# Changing a Minibinder's Interface with an Hpt Domain-Containing Protein

The target was an Hpt domain-containing protein from Azospirillaceae.

Target sequence: MTAHPETENWQLEDTPVLDRGVLTAHMNDLGVDLVRQIAEKYLEDAPSSVAAVQAALEAQDLPLLQRLIHRLGGGAQTVGLAALSAQAKKAEHALRQGQSEEGLREATRLLARVNSDLKALEEFRAGLKG

Starting binder sequence: QLLFSDDDDDFDSTVFKIFLKRLRKFFEENGNGKDFEDFYRQFLSDHKDISDDVLTRIEFLGNVAIDLLDERDQ

Computed backbone of the complex, before any changes:
Amino acid sequence: MTAHPETENWQLEDTPVLDRGVLTAHMNDLGVDLVRQIAEKYLEDAPSSVAAVQAALEAQDLPLLQRLIHRLGGGAQTVGLAALSAQAKKAEHALRQGQSEEGLREATRLLARVNSDLKALEEFRAGLKG
Amino acid sequence: QLLFSDDDDDFDSTVFKIFLKRLRKFFEENGNGKDFEDFYRQFLSDHKDISDDVLTRIEFLGNVAIDLLDERDQ
Repeated sequence: MTAHPETENWQLEDTPVLDRGVLTAHMNDLGVDLVRQIAEKYLEDAPSSVAAVQAALEAQDLPLLQRLIHRLGGGAQTVGLAALSAQAKKAEHALRQGQSEEGLREATRLLARVNSDLKALEEFRAGLKG
Repeated sequence: QLLFSDDDDDFDSTVFKIFLKRLRKFFEENGNGKDFEDFYRQFLSDHKDISDDVLTRIEFLGNVAIDLLDERDQ
């Protein structure tokens, strides 16, 4: 990358899909095998989690949507899916503040990217072998 | 109350690292799933004052660990 962000603050467009630094730190602390299993579990659960978020969005069940996004985003943060985590935090923050239209918009953006971001984690996990 | 962001960051990092070490130990030693669950509940109770960010990560890892240990014991 040759372009620099205009700010030092975190921006979704400047946030990597996968933060390998997070994953490397966890491999040092937990071992590669356990990190692989954690990533596998997140990926295994992700289709159901995404479907639940989508259903809550379609029903406009805002309290459920907020709880599901919180859960999905917390896992994303832990497994190094930095861009997905950031998008989830934006959606959750808007919902928590009662900004329903913004929250629904940010949740839609979350759902639009999630499968691509998960693919990046799957490729990383597949490279670990163990 | 005292606001020490550096102290809070160091304390939260220490708590998170302790949790990771115990999590690793349970899996390396083929630890009992019920013992992990008891440890996990006690750990959350003992550290209610950590930041929401660190708590959320511990909760994800703890819940994943419970699921992994349940699947192993099946």

All structures, and the effects of every change, were inferred from computational predictions rather than measured.

## Step 1: S13A and R57Q

In the starting binder, the first reference, Ser13 in helix 1 made no lasting contact, while Arg57 in helix 3 lay against target Gln77. The predicted binding outcome for S13A with R57Q was a gain, and this design became the reference. Ala13 stayed off the interface and Gln57 still met target Gln77, so these contacts did not explain the gain.

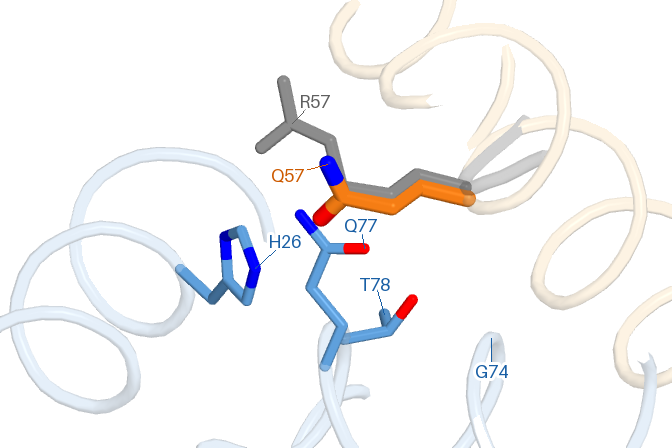
R57Q, with the old side chain gray, the new one orange, and target residues including Gln77 and Thr78 blue. The close-ups each come from a single predicted structure, whose polar contacts are dashed; the discussion ignores those that don't recur across predictions.

## Step 2: L23Y and D53E

Binder Leu23 in helix 1 touched target Leu30, while Asp53 in helix 3 hydrogen-bonded to target Gln77 and formed a salt bridge with Lys89. L23Y with D53E was likely a wash, and the reference stood. Tyr23 also reached target Leu34 and Glu53 kept both polar interactions, suggesting that both positions had room for larger residues.

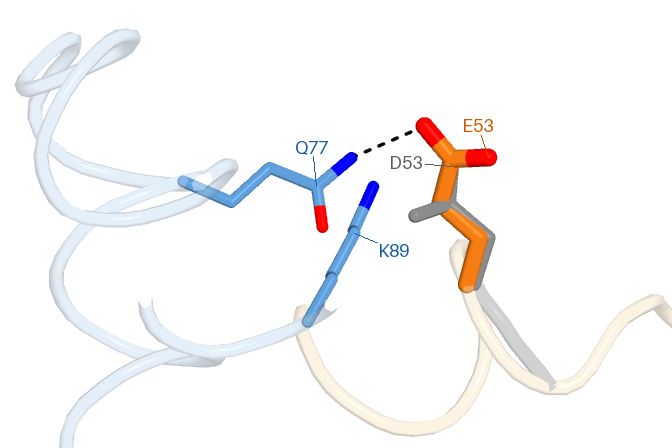
D53E beside target Gln77 and Lys89.

## Step 3: F16L and Q57A

Binder Phe16 in helix 1 rested on target His26, and Gln57 on target Gln77. According to the structural model, F16L with Q57A decreased binding, and neither was kept. Leu16 had no stable partner and Ala57 only grazed target Thr78. Either shortened side chain could have cost useful packing.

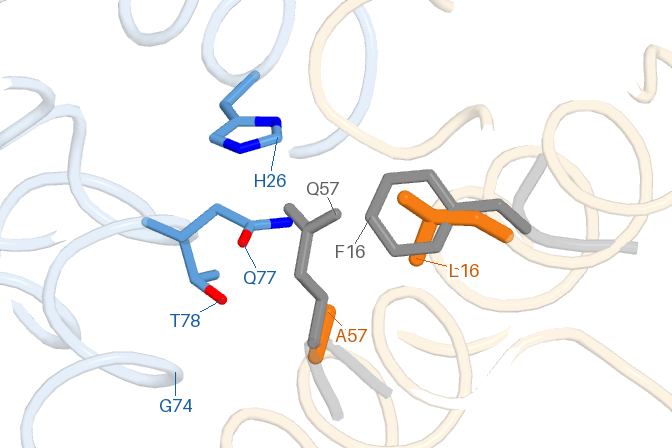
Q57A and F16L with target His26, Gln77 and Thr78.

## Step 4: F16V and F60I

Binder Phe16 touched target His26, while Phe60 in helix 3 sat among target Ile38, Tyr42, Gly75, Thr78 and Val79. Computationally, the binder carrying F16V and F60I bound far less favorably than the reference and was discarded. Val16 lost contact and Ile60 met only target Gly74. These smaller, branched residues probably could not cover the surfaces the rings had covered.

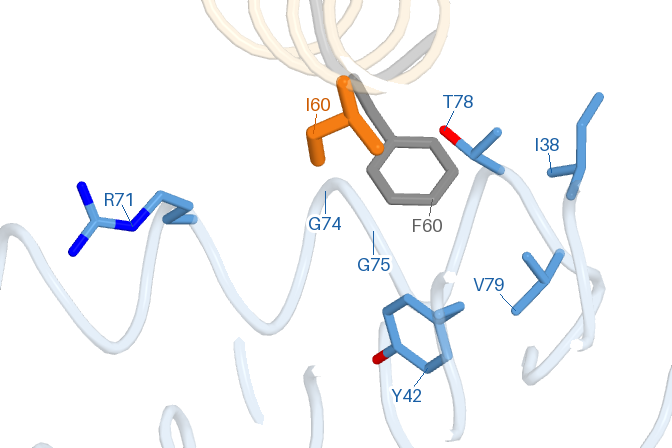
F60I among target Ile38, Tyr42, Gly74 and Thr78.

## Step 5: L23P and E71D

Binder Leu23 contacted target Leu30, and Glu71 in helix 3 paired with target Lys41 near Glu44. In the prediction, the L23P and E71D mutant looked like a large step backward, and it was dropped. Pro23 only brushed target Leu30 and Leu34, and the shorter Asp71 lost the salt bridge. Proline, lacking a backbone amide hydrogen, may also have disturbed helix 1.

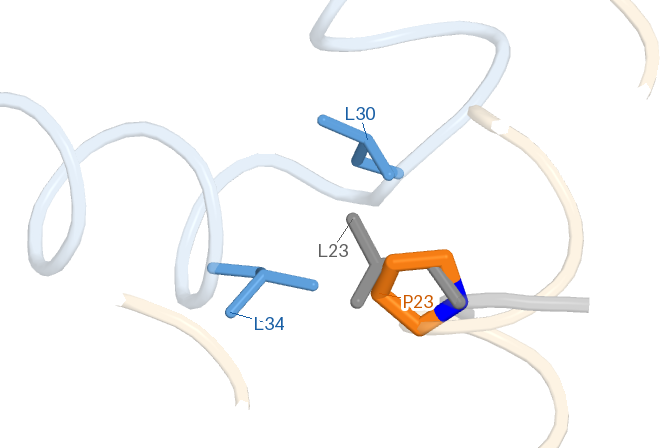
L23P beside target Leu30 and Leu34.

## Step 6: L20A and F60Y

Binder Leu20 in helix 1 lay against target Asp29 and Leu30, and Phe60 occupied the patch around target Gly75. Against the reference, the predicted outcome for L20A with F60Y was a loss, so neither stayed. Ala20 kept only target Leu30, while Tyr60 lost target Ile38 and Val79. The added hydroxyl may have suited that nonpolar patch poorly.

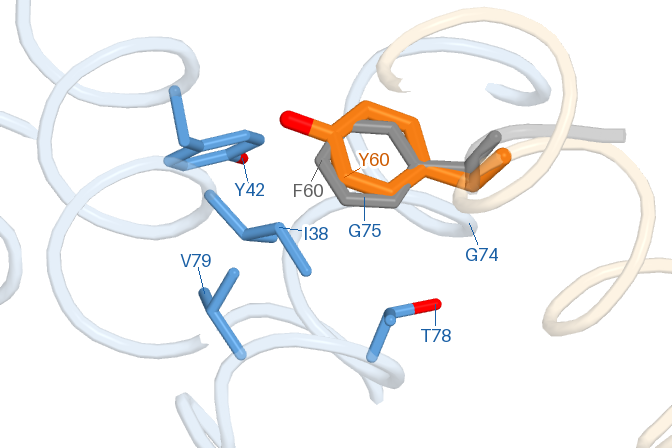
F60Y among target Ile38, Tyr42, Thr78 and Val79.

## Step 7: L20K and L23M

Binder Leu20 and Leu23 both touched target Leu30, the former also reaching Asp29. L20K with L23M was likely an improvement, and this design became the reference. Lys20 retained the old packing, added packing and a hydrogen bond with target His26, and formed a salt bridge with target Asp29. Met23 spanned target Leu30 and Leu34. Lysine plausibly helped by combining a nonpolar stem with a charged tip, although its effect was not isolated.

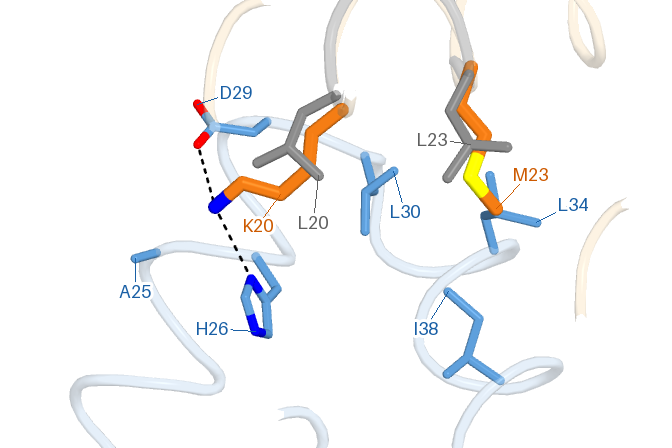
L20K and L23M with target His26, Asp29, Leu30 and Leu34.

## Step 8: Q57R and L68V

In helix 3, binder Gln57 now touched target Gln77 and Thr78, and Leu68 touched target Gln37. According to the model, Q57R with L68V greatly decreased binding, and both were discarded. Arg57 kept both partners, whereas Val68 scarcely reached target Gln37. Lost packing, valine's weak helix preference or the restored positive charge could have contributed.

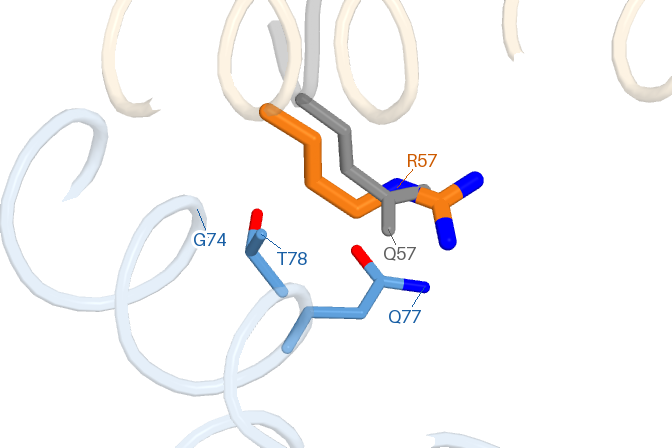
Q57R beside target Gly74, Gln77 and Thr78.

## Step 9: D7A and D67E

Binder Asp7, in a loop, had no regular partner, while Asp67 in helix 3 formed a salt bridge with target Lys41 near Asp45. Computationally, the binder carrying D7A and D67E bound comparably to the reference, which was retained. Ala7 stayed uninvolved, and Glu67 apparently preserved both the attraction and the nearby repulsion.

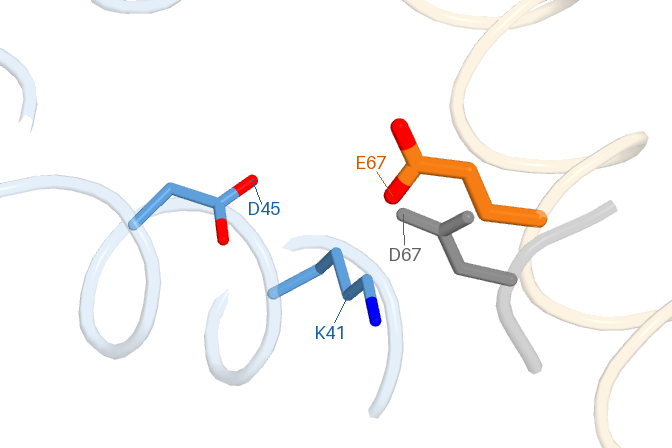
D67E beside target Lys41 and Asp45.

## Step 10: D53S and D67E

Binder Asp53 and Asp67 paired with target Lys89 and Lys41, respectively. As modelled, the D53S and D67E mutant looked like a wash and was not kept. Glu67 held its pairing, while Ser53 traded its salt bridge for a possibly compensating hydrogen bond to target Gln77.

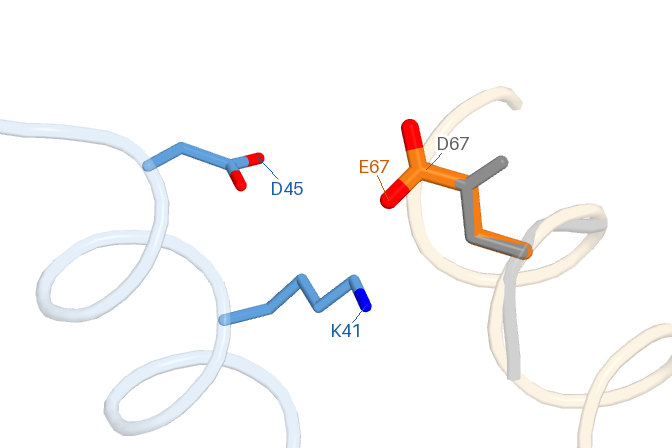
D67E with target Lys41 and Asp45.

## Step 11: F16Q and R24I

In helix 1, binder Phe16 met target His26, while Arg24 touched target Leu30 and hydrogen-bonded to the backbone of Asn28. The computed outcome for F16Q with R24I was a loss, leaving the reference unchanged. Gln16 barely reached target His26, and Ile24 kept its packing but could not donate the hydrogen bond. Either deficit may have mattered.

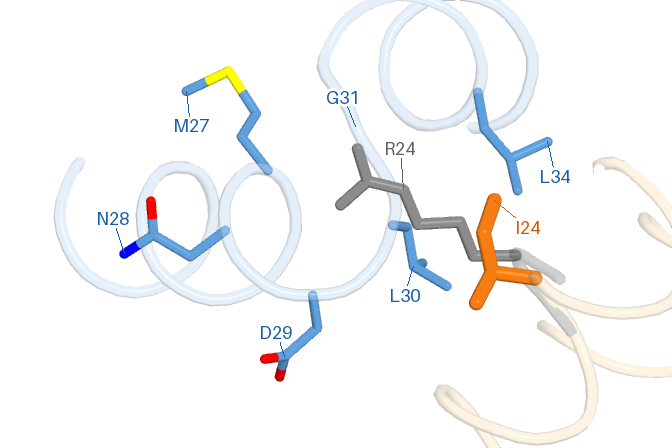
R24I near target Asn28, Asp29 and Leu30.

## Step 12: K20A and F27H

Binder Lys20 engaged target His26, Asp29 and Leu30, and Phe27, further along helix 1, lay on target Leu34. K20A with F27H was likely a setback and was dropped. His27 kept its packing and added hydrogen bonds to target Asp33 and Gln37, but Ala20 retained only target Leu30. Losing lysine's interactions probably outweighed the new bonds.

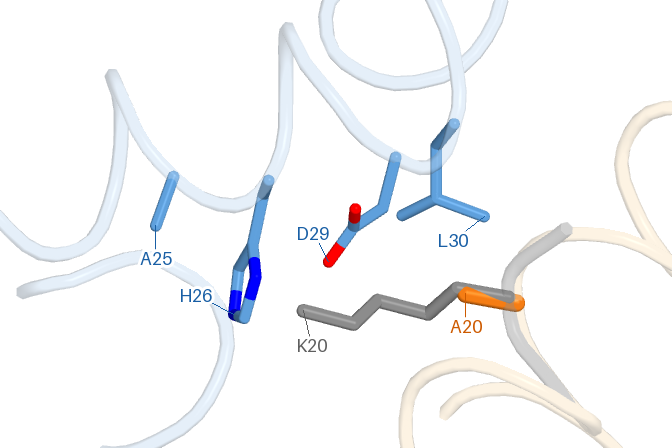
K20A near target His26, Asp29 and Leu30.

## Step 13: K20Q and F60L

Binder Lys20 paired with target Asp29, and Phe60 nestled around target Gly75. According to the model, K20Q with F60L sharply decreased binding, and neither was retained. Gln20 still hydrogen-bonded to target His26 but lost the salt bridge, and Leu60 touched only target Gly74. The resemblance to step 4 suggested that removing the ring was costly.

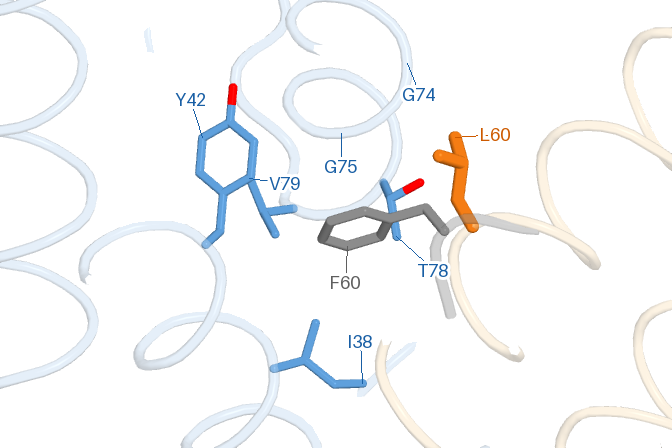
F60L among target Ile38, Tyr42, Gly74 and Thr78.

## Step 14: K21R and D67E

Binder Lys21 in helix 1 formed a salt bridge with target Asp29, as Asp67 did with target Lys41. Computationally, the binder carrying K21R and D67E bound much like the reference and did not replace it. Both bridges survived, presumably because each change conserved charge.

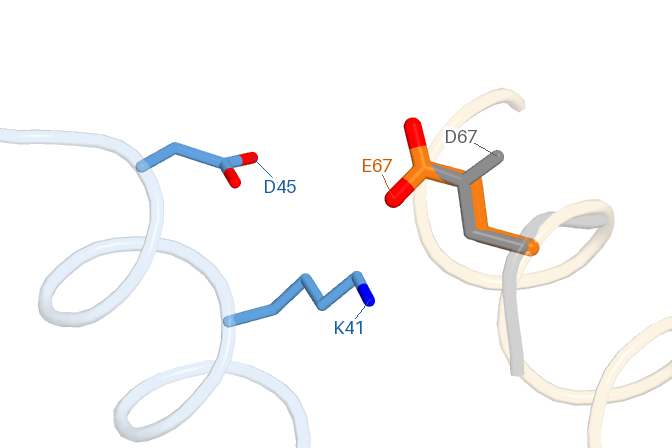
D67E near target Lys41 and Asp45.

## Step 15: K17R and D67E

Binder Lys17 in helix 1 leaned on target Asp29, and Asp67 paired with target Lys41. In the prediction, the K17R and D67E mutant looked like a wash, so the reference remained. Arg17 and Glu67 kept the same partners, and their extra length apparently added little.

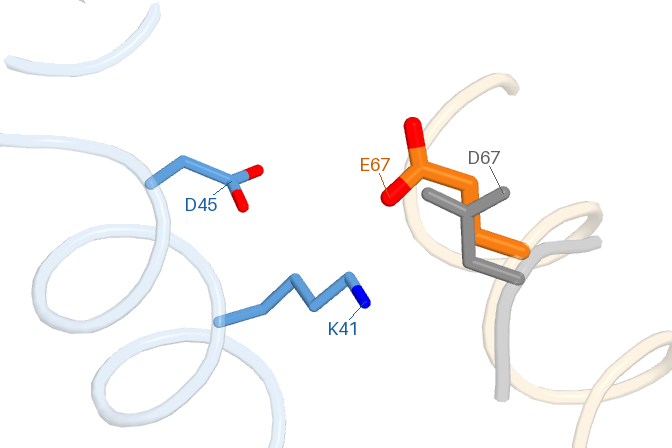
D67E alongside target Lys41 and Asp45.

## Step 16: Q57E and L61V

Binder Gln57 touched target Gln77 and Thr78, while Leu61, one turn away, touched target Ile38 and Thr78. The predicted outcome for Q57E with L61V was a wash, and neither was kept. Glu57 hydrogen-bonded to both its partners, Val61 kept only target Ile38, and binder Glu71 lost its salt bridge. Gains and losses may have cancelled.

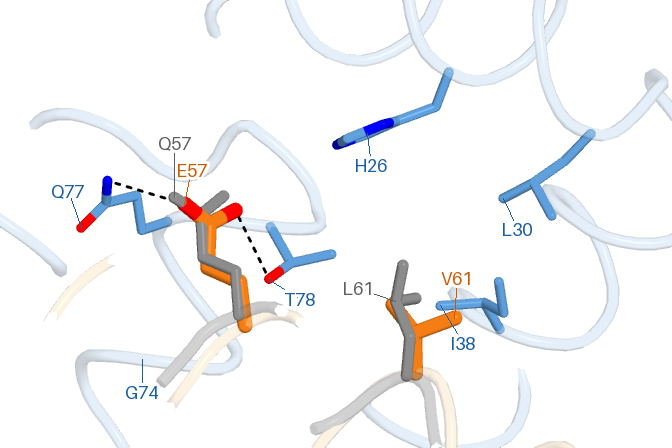
Q57E and L61V with target Ile38, Gln77 and Thr78.

## Step 17: K20L and F60Y

Binder Lys20 made polar contacts with target His26 and Asp29, and Phe60 reached across to target Ile38 and Val79. K20L with F60Y was likely a setback and was discarded. Leu20 offered packing alone, and Tyr60 again missed target Ile38 and Val79. Both changes may have contributed.

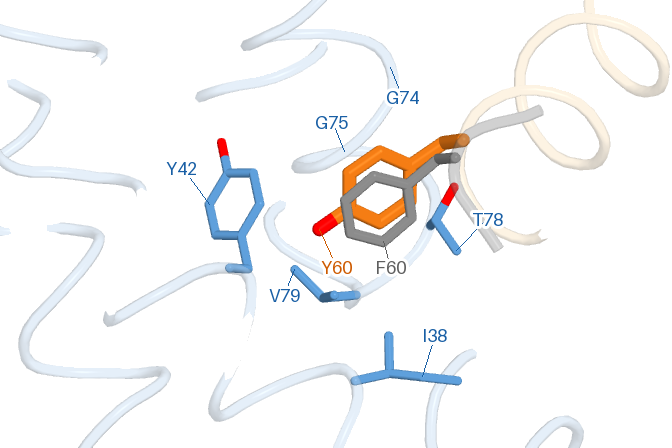
F60Y with target Ile38, Tyr42, Thr78 and Val79.

## Step 18: K21H and M23E

Binder Lys21 paired with target Asp29, and Met23 touched target Leu30 and Leu34. According to the model, K21H with M23E left binding essentially unaffected, and the reference stood. His21 hydrogen-bonded to the backbone of target Asp29, while Glu23 kept only target Leu30, which binder Leu61 now also reached. The new contacts may have offset those lost.

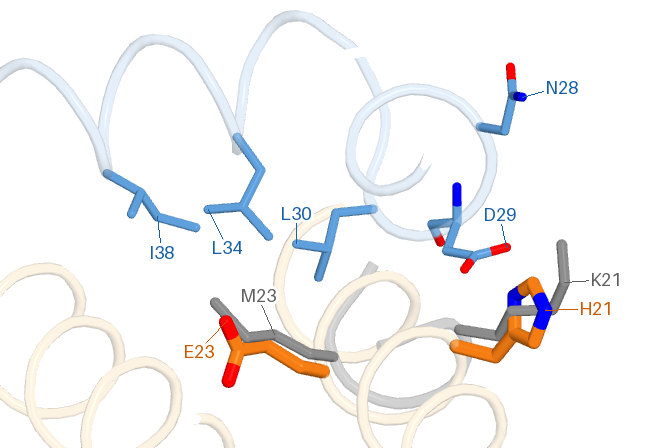
M23E and K21H near target Asp29, Leu30 and Leu34.

## What the predictions favored

The best design carried S13A, L20K, L23M and R57Q. It was predicted to bind better than the starting binder, with a confidently modelled interface.

Final binder sequence: QLLFSDDDDDFDATVFKIFKKRMRKFFEENGNGKDFEDFYRQFLSDHKDISDDVLTQIEFLGNVAIDLLDERDQ

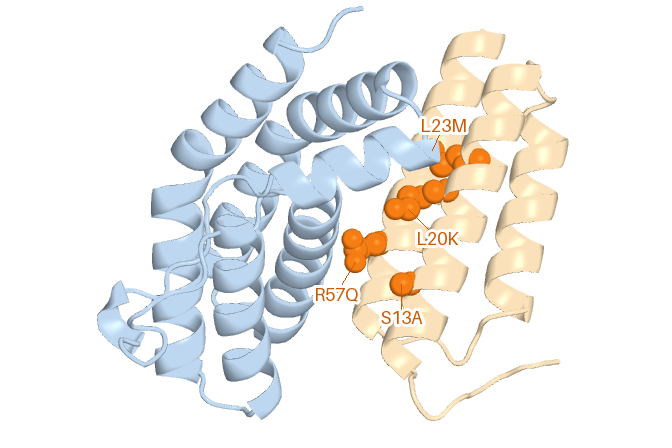
The final complex, with the target pale blue, the binder pale orange, and side chains differing from the start as orange spheres.

Because changes came in pairs, preferences at single positions remained inferences. On binder helix 1, the predictions favored aromatic Phe16 against target His26, long and positive Lys20 beside target Asp29, and Arg24 donating a hydrogen bond to the target backbone. On helix 3, they favored Phe60 on the largely nonpolar patch around target Gly75, glutamine or possibly glutamate at position 57, and Leu68 against target Gln37, with acidic residues facing target Lys41.

Binder positions 17, 21, 53 and 67 tolerated the alternatives tried, and position 23 accepted varied long side chains. The predictions argued against proline at 23, replacing either Phe16 or Phe60, giving up the polar contacts of Lys20, and combining Arg57 with a shortened residue at 68.